# Shaping a minibinder for a Fusarium protein

The starting design is a helical minibinder of 66 residues. Its target is a ketopantoate reductase C-terminal domain-containing protein from Fusarium, and the sequence shown may be just one domain. Every structure and binding effect described here is predicted by computation, not measured.

Target: MSGRAQLPSNKETNPSKAQLFIAINPPLNFSHKIDKIDFKIPSRWMIAVFNPVLTKWLTADGRQNENRYALIRGDAPPENSKLFEVAKIPASKLGDVEARIRSVLPDENPLGEIQFNCEYVREVLNNLVDGGIIGEHQTRDTFLAVEAYCLQLNKS

Starting design: MTKREFFRKVFYDLRHGLGPSEEEVAEAYKIIEEMVESGEIRITDPEYLEFMNLVYNFVKDLEKRQ

Here is the predicted structure of the unmutated complex.
């Protein structure tokens, strides 16, 4: 049984509910031959949204790449990721959700090509809380659970 | 020099391009992992993330030279 929650379809008399997640890609191990210390890259944090009407995923990865707005749409959730549900959202609000995600620009870090992006995720979630789309307490609780999970991953 | 003074020096050197040795970076990495374990720093703190990004770039540069 996977650790991922089942994504139910709710088509009867209730509005379809989208799901908002924090998605965590586990760290990669580095071995560097000097001192033989495994440098572990911190887990990559992402936002993922499941649209039940289209049966599609939107993934927002706050790392810079060829496109500052690297929003990925597809048929599957982010690969190699554990999903932590933050909230269920009326599908009618998905346009607003996407607009708010796009309004948060990834941090431009002049020191490196990869940003380990819990700060981006926090900012996106704060924007959604400010918009009344998701609750502050549930968002904080989920963020802390994700942090605890990531800390466990750092322990080899 | 204390572990914390050493860590701050290596962090400063990495941040400013002052070329710490591979051994110095490895030791500073060990120190920040100890700070995470003790709860002194959180893996979500901007300082932790900045240091880890600097270490990543340092390691990547070493790999290019090998």
């Amino acid at each position: 049984m996977s650790g991922r929650a089942q994504l139910p379809s709710n088509k009867e008399t209730n509005p379809s509910k989208a799901q908002l997640f924090i998605a965590i890609n586990p760290p990669l191990n580095f071995s560097h031959k000097i001192d033989k210390i495994d440098f572990k890259i911190p887990s990559r944090w992402m936002i993922a949204v499941f649209n039940p009407v289209l049966t599609k995923w939107l993934t927002a990865d706050g790392r810079q790449n060829e496109n500052r707005y690297a929003l990925i749409r597809g048929d599957a959730p982010p690969e190699n990721s554990k999903l932590f549900e933050v909230a269920k959202i009326p599908a009618s609000k998905l346009g607003d959700v996407e607009a708010r995600i796009r309004s948060v620009l990834p941090d431009e870090n002049p020191l490196g090509e990869i940003q380990f992006n819990c700060e981006y995720v926090r900012e996106v979630l704060n924007n959604l809380v400010d918009g009344g789309i998701i609750g502050e307490h549930q968002t904080r609780d989920t963020f802390l659970a994700v942090e605890a999970y990531c800390l466990q991953l750092n322990k080899s | 020099m204390t572990k914390r003074e050493f860590f701050r020096k290596v962090f400063y050197d990495l941040r400013h391009g002052l070329g710490p040795s591979e051994e110095e970076v490895a030791e500073a990495y060990k120190i920040i992992e100890e700070m995470v374990e003790s709860g002194e720093i959180r893996i979500t703190d901007p300082e932790y993330l900045e240091f880890m990004n600097l270490v990543y770039n340092f390691v990547k540069d070493l790999e290019k030279r090998q």

The binder's second and third helices lie against target loops that include Phe30, Ile37 and Phe39. Between these helices, the binder's Arg42, Ile43 and Thr44 meet a target helix around Glu147. Each variant is built on the best design so far, called the reference, and compared with it.

## Variant 1

Problem: What happens on changing arginine 42 to asparagine and leucine 54 to isoleucine?

Solution: The variant comes out behind in the prediction, and the reference stays. Arg42 forms a salt bridge with target Glu147, which the shorter, neutral asparagine hardly reaches. Ile54 also gives up leucine's contact with target Leu111. Either loss could be responsible.

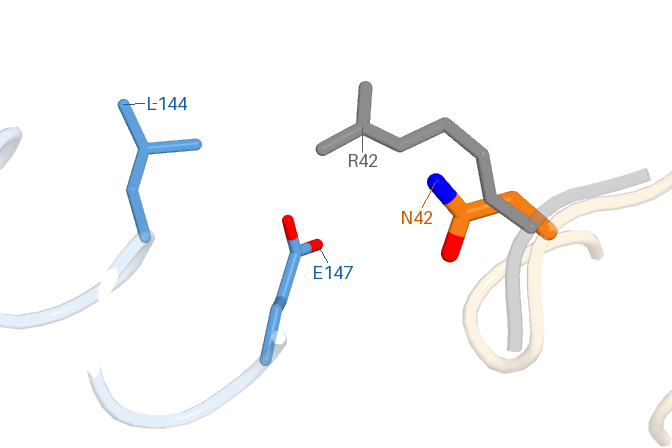
Arginine 42 to asparagine near target Leu144 and Glu147, with the old side chain gray, the new one orange and target residues blue. Each close-up shows one of several predicted models, with close polar atoms joined by dashes; some don't hold up in repeat predictions, and the text doesn't count them.

## Variant 2

Problem: How does valine 59 to leucine fare?

Solution: It is predicted to boost binding and becomes the reference. From the third helix, valine touches target Phe30 and His32, whereas leucine meets Phe30, Ile37 and Phe39. The longer side chain probably fills this hydrophobic patch better.

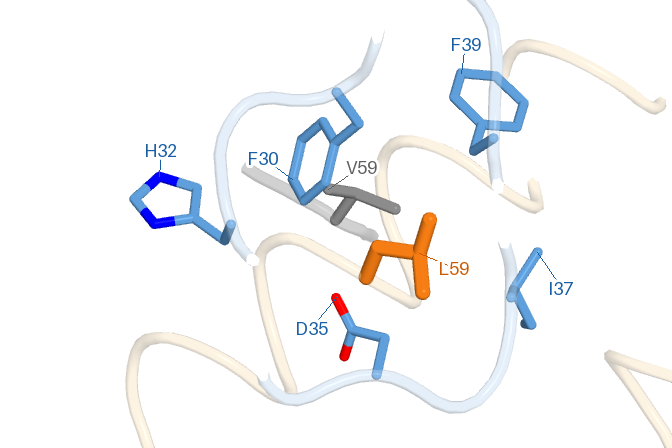
Valine 59 to leucine among target Phe30, His32, Asp35, Ile37 and Phe39.

## Variant 3

Problem: What does alanine 26 to glycine do?

Solution: The prediction is about level, so the reference stands. Ala26, on the second helix, rests against target Ile37, which glycine only grazes. That methyl group seems to contribute little.

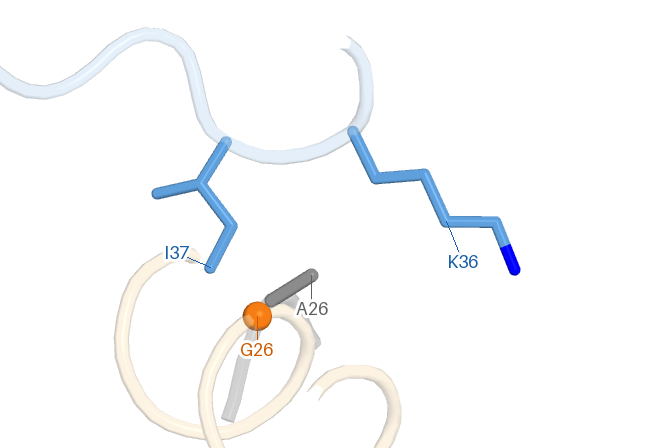
Alanine 26 to glycine beside target Lys36 and Ile37.

## Variant 4

Problem: Does isoleucine 43 to leucine change anything?

Solution: It scores about even, and the swap is not kept. Leucine retains this loop position's contacts with target Cys150 and Leu151 but loses Glu147. Either hydrophobic shape apparently serves.

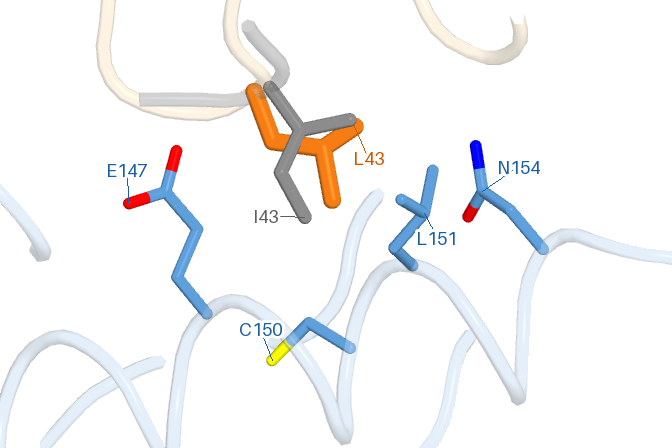
Isoleucine 43 to leucine by target Glu147, Cys150, Leu151 and Asn154.

## Variant 5

Problem: What follows from tyrosine 29 to arginine with arginine 42 to glutamine?

Solution: A large predicted loss follows, and both are dropped. In the reference, Tyr29 lies against target Ile37 and Phe39 and hydrogen-bonds to the backbone of Lys40, while Arg42 pairs with target Glu147. The variant cannot be placed reliably. Losing the ring, the salt bridge or both may be the cause.

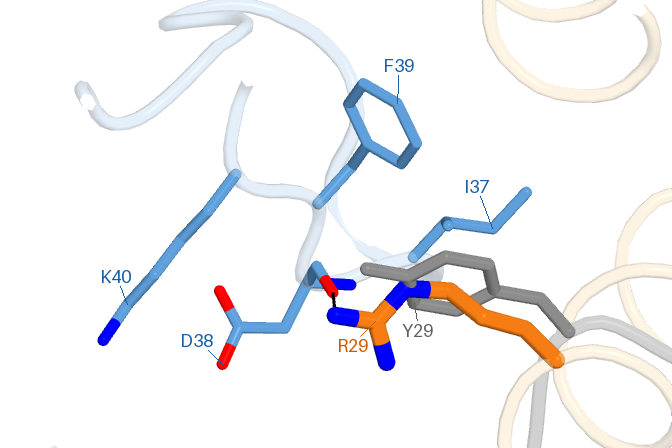
Tyrosine 29 to arginine near target Ile37, Asp38, Phe39 and Lys40.

## Variant 6

Problem: What comes of methionine 52 to leucine, asparagine 53 to aspartate and glutamate 63 to aspartate?

Solution: The variant scores above the reference and replaces it. All three swaps lie on the third helix. Leu52 keeps methionine's contacts with target Phe39 and Pro42 and adds Ile114. Where Asn53 hydrogen-bonds to the backbone of target Ile114, Asp53 also engages Glu113 and Gln115. These residues begin a helix, whose exposed backbone NH groups should suit a negative side chain. Asp63 still touches target His32, though without glutamate's hydrogen bond. No single swap can be credited.

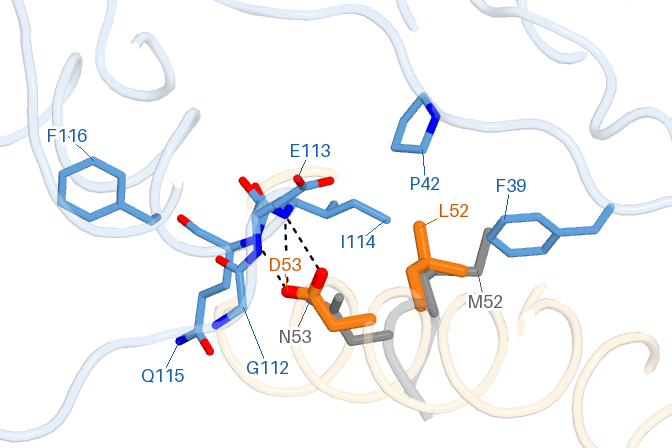
Asparagine 53 to aspartate and methionine 52 to leucine, with target Phe39, Pro42 and Gly112 through Phe116.

## Variant 7

Problem: How do tyrosine 29 to arginine and isoleucine 43 to lysine fare together?

Solution: They fall far behind in the prediction and are discarded. No dependable pose emerges. Both put a charge where the reference covers hydrophobic surface: target Ile37 and Phe39 for Tyr29, and target Cys150 and Leu151 for Ile43. That mismatch is a plausible cause.

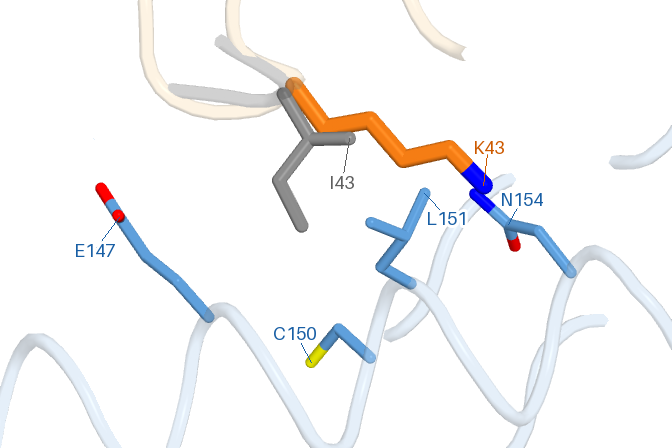
Isoleucine 43 to lysine, overlaid on the earlier pose, with target Glu147, Cys150, Leu151 and Asn154.

## Variant 8

Problem: What is the effect of glutamate 50 to asparagine with tyrosine 56 to glutamate?

Solution: The pair is predicted to diminish binding sharply and is set aside. The variant's placement is uncertain. In the reference, Glu50 only brushes target Gln115, while Tyr56 nestles among target Phe30, Phe39, Ile41 and Ile114. A carboxylate in that oily pocket is the likelier problem, though it is not tested alone.

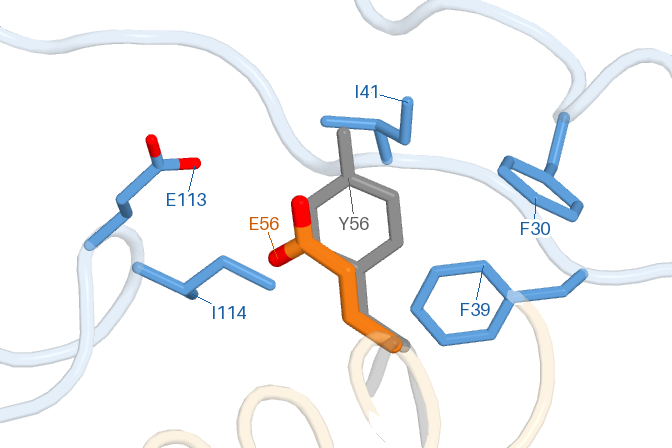
Tyrosine 56 to glutamate, overlaid on the earlier pose, with target Phe30, Phe39, Ile41, Glu113 and Ile114.

## Variant 9

Problem: What results from tyrosine 12 to histidine with alanine 26 to glycine?

Solution: The result is a predicted gain, and this becomes the reference. Position 12, on the first helix, has no lasting target contact either way, and Gly26 gives up most of alanine's contact with target Lys36 and Ile37. Elsewhere, binder Glu22 gains a hydrogen bond to the backbone of target Lys36, and binder Glu33 one to target Asn154. The second helix may settle differently, but glycine alone made no difference in variant 3, and the contacts leave the cause unclear.

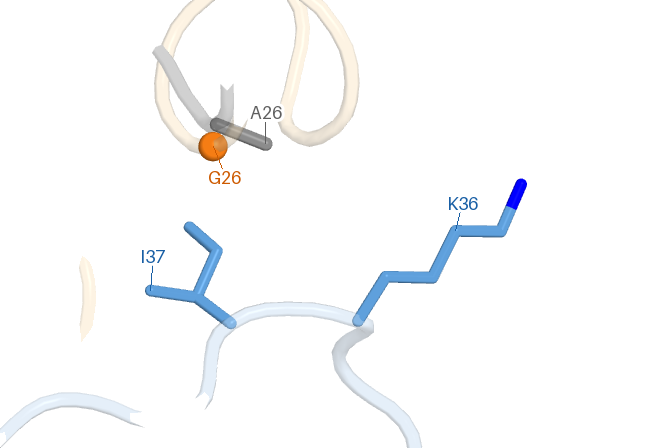
Alanine 26 to glycine next to target Lys36 and Ile37.

## Variant 10

Problem: Where do leucine 52 to isoleucine and leucine 59 to glutamate leave the design?

Solution: It scores far below the reference, which stays. No trustworthy pose is found. Glu59 would bring a negative charge to leucine's place among target Phe30, Ile37 and Phe39, close to the acidic Asp35. Isoleucine's different branching might also fit less well against target Phe39, Pro42 and Ile114.

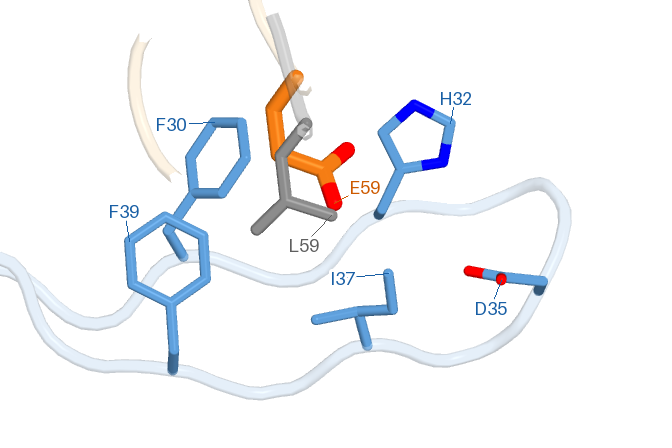
Leucine 59 to glutamate among target Phe30, His32, Asp35, Ile37 and Phe39.

## Variant 11

Problem: What happens with valine 55 to alanine?

Solution: This lone swap brings a large predicted loss and is not kept. Both side chains touch target Phe39 from the third helix, but alanine offers less surface. Binder Glu22 and Val25 also lose contact with target Ile37, suggesting that valine's bulk helps seat the neighbouring helix.

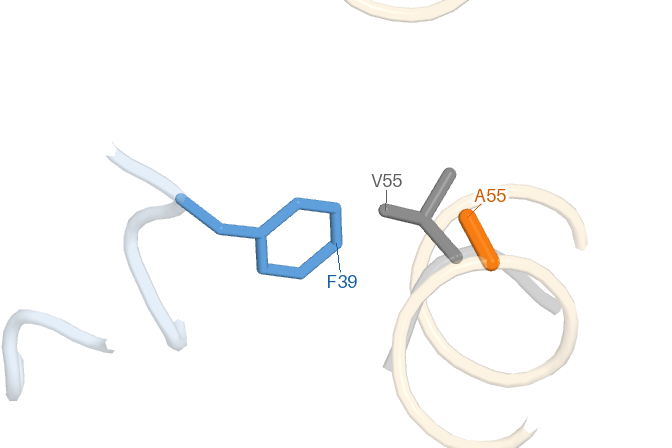
Valine 55 to alanine against target Phe39.

## Variant 12

Problem: How does the design respond to glycine 26 to arginine, tyrosine 48 to threonine and aspartate 53 to valine?

Solution: It comes out far behind in the prediction, and none is retained. The pose is unresolved. Valine cannot make Asp53's side-chain hydrogen bonds to the target backbone, and arginine may crowd target Ile37. Tyr48 only skims target Asn154 but could support the binder's fold. These effects cannot be separated.

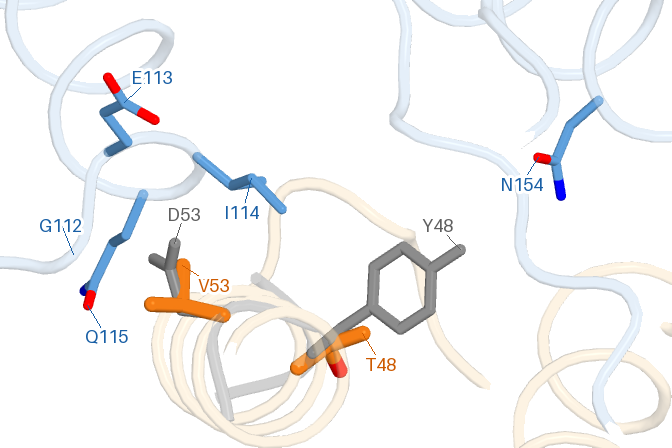
Aspartate 53 to valine and tyrosine 48 to threonine, overlaid on the earlier pose, with target Gly112 through Gln115 and Asn154.

## Variant 13

Problem: What do glutamate 37 to methionine, proline 46 to lysine and glutamine 66 to isoleucine do?

Solution: Together they score far below the reference and are dropped. Met37 keeps glutamate's contact with target Lys155 and adds Leu151 and Asn154. Lys46 meets target Glu119, which proline scarcely reaches, and position 66 still touches target Ile34. These contacts do not explain the loss, although binder Glu22 loses its backbone hydrogen bond and binder Leu49 parts from target Ile114.

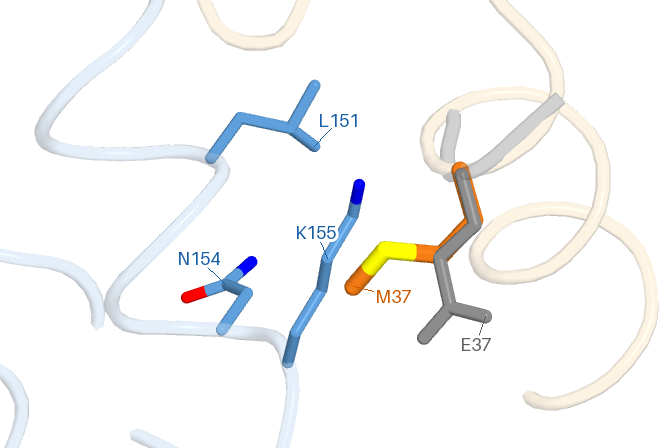
Glutamate 37 to methionine near target Leu151, Asn154 and Lys155.

## Variant 14

Problem: How does tyrosine 56 to phenylalanine compare?

Solution: Predicted binding is essentially unchanged, so tyrosine stays. Phenylalanine meets the same target residues, Phe30, Phe39, Ile41 and Ile114. The ring appears to do the work, with little help from the hydroxyl.

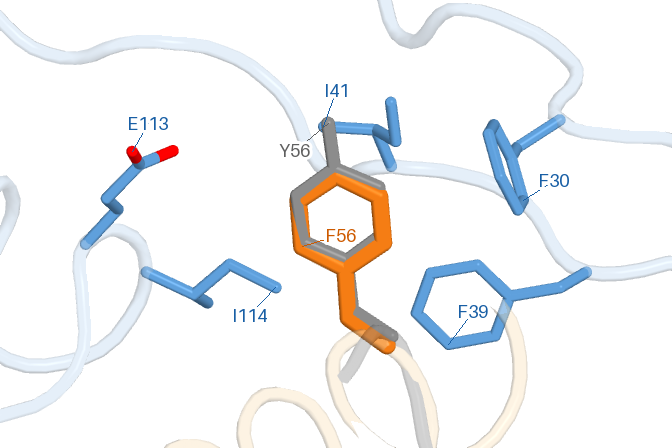
Tyrosine 56 to phenylalanine among target Phe30, Phe39, Ile41, Glu113 and Ile114.

## Variant 15

Problem: What follows from glutamate 33 to leucine with tyrosine 48 to phenylalanine?

Solution: The prediction shows a steep loss, and the reference holds. The variant has no reliable placement. Leucine cannot reproduce Glu33's hydrogen bond to target Asn154, and Phe48 removes a hydroxyl nearby. Polar groups may matter here, although earlier references manage without that bond.

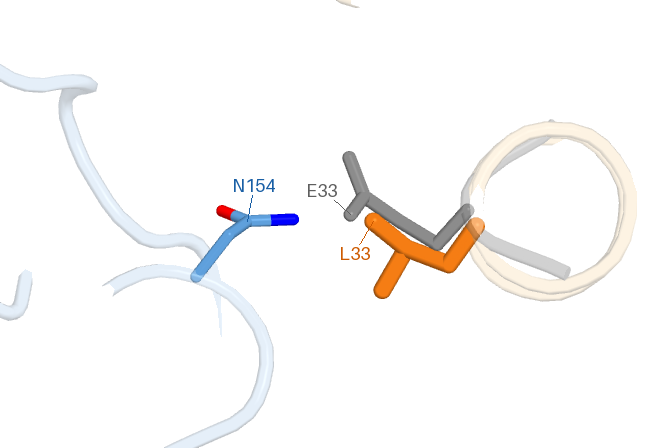
Glutamate 33 to leucine, overlaid on the earlier pose, beside target Asn154.

## Variant 16

Problem: What comes of glutamate 22 to lysine, tyrosine 29 to arginine and glutamate 37 to glutamine?

Solution: These second-helix swaps are predicted to diminish binding greatly and are discarded. Lys22 still touches target Asp35 but loses Ile37 and the hydrogen bond to Lys36's backbone. Arg29 keeps target Phe39, loses Ile37, and hydrogen-bonds to the backbone of Asp38 instead of Lys40. Gln37 stays against target Lys155. Every variant with Arg29 falls far behind, which casts suspicion on it, though it never appears alone.

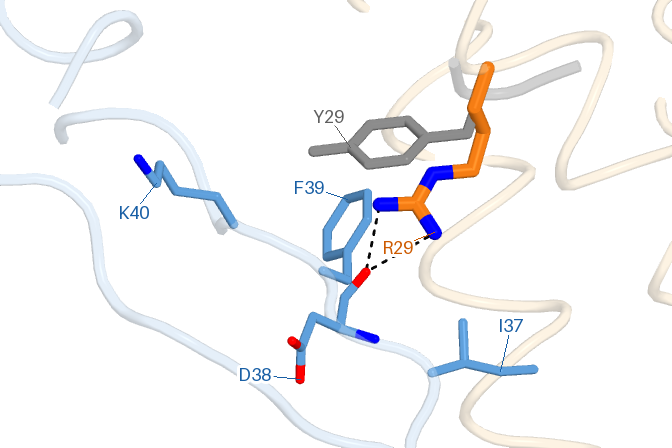
Tyrosine 29 to arginine alongside target Ile37, Asp38, Phe39 and Lys40.

## Variant 17

Problem: What is the effect of glutamate 33 to arginine with isoleucine 43 to valine?

Solution: The variant scores far below the reference and is set aside. Its pose is uncertain. Arginine reverses the charge of a residue that hydrogen-bonds to target Asn154, while the smaller valine may cover target Cys150 and Leu151 less fully. Either could contribute.

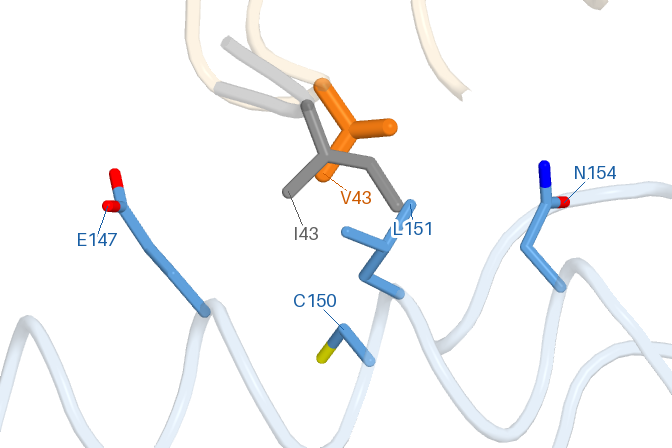
Isoleucine 43 to valine, overlaid on the earlier pose, with target Glu147, Cys150, Leu151 and Asn154.

## Variant 18

Problem: Does leucine 62 to isoleucine make a difference?

Solution: The prediction is about even, and leucine stays. Late in the third helix, leucine grazes target Asp35 and isoleucine grazes target Ile34. Such marginal contact probably leaves little to gain or lose.

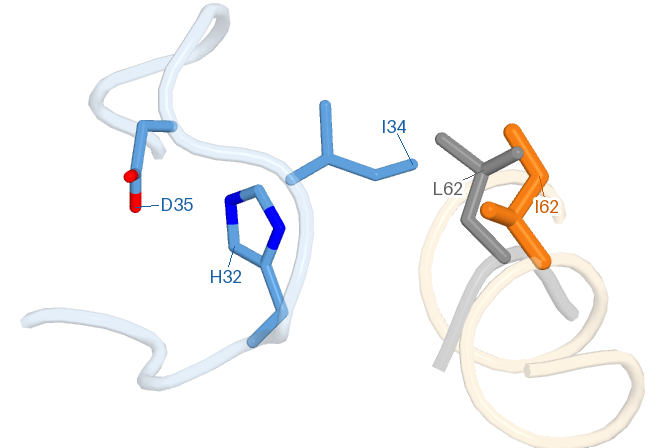
Leucine 62 to isoleucine near target His32, Ile34 and Asp35.

## The final design

Variant 9 is the best overall, far ahead of the start in the prediction and with a confidently modelled interface. It carries His12, Gly26, Leu52, Asp53, Leu59 and Asp63.

Final design: MTKREFFRKVFHDLRHGLGPSEEEVGEAYKIIEEMVESGEIRITDPEYLEFLDLVYNFLKDLDKRQ

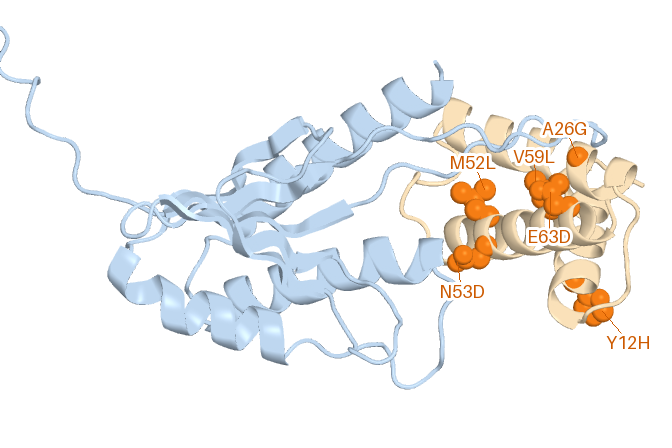
The whole final complex, with the target pale blue, the binder pale orange and side chains that differ from the start as orange spheres.

## What this target wants

The predictions favor hydrophobic cover for the target's Phe30, Ile37, Phe39 and Ile114. The binder supplies it with tyrosine at 29, leucine at 52, valine at 55, tyrosine or phenylalanine at 56 and leucine at 59. Single swaps give the firmest evidence, favoring valine over alanine at 55 and leucine over valine at 59.

At the target helix around Glu147, the favored designs keep isoleucine or leucine at binder position 43, a salt bridge from Arg42 and a hydrogen bond from Thr44, which is never varied. They also use binder Asp53 and Glu22 to reach the target backbone, and binder Glu33 to reach target Asn154. Support for these polar choices comes only from combined swaps and modelled contacts.

The predictions argue against shrinking binder position 55 and, less directly, against placing charges at 29, 43, 56 or 59 or removing those polar partners.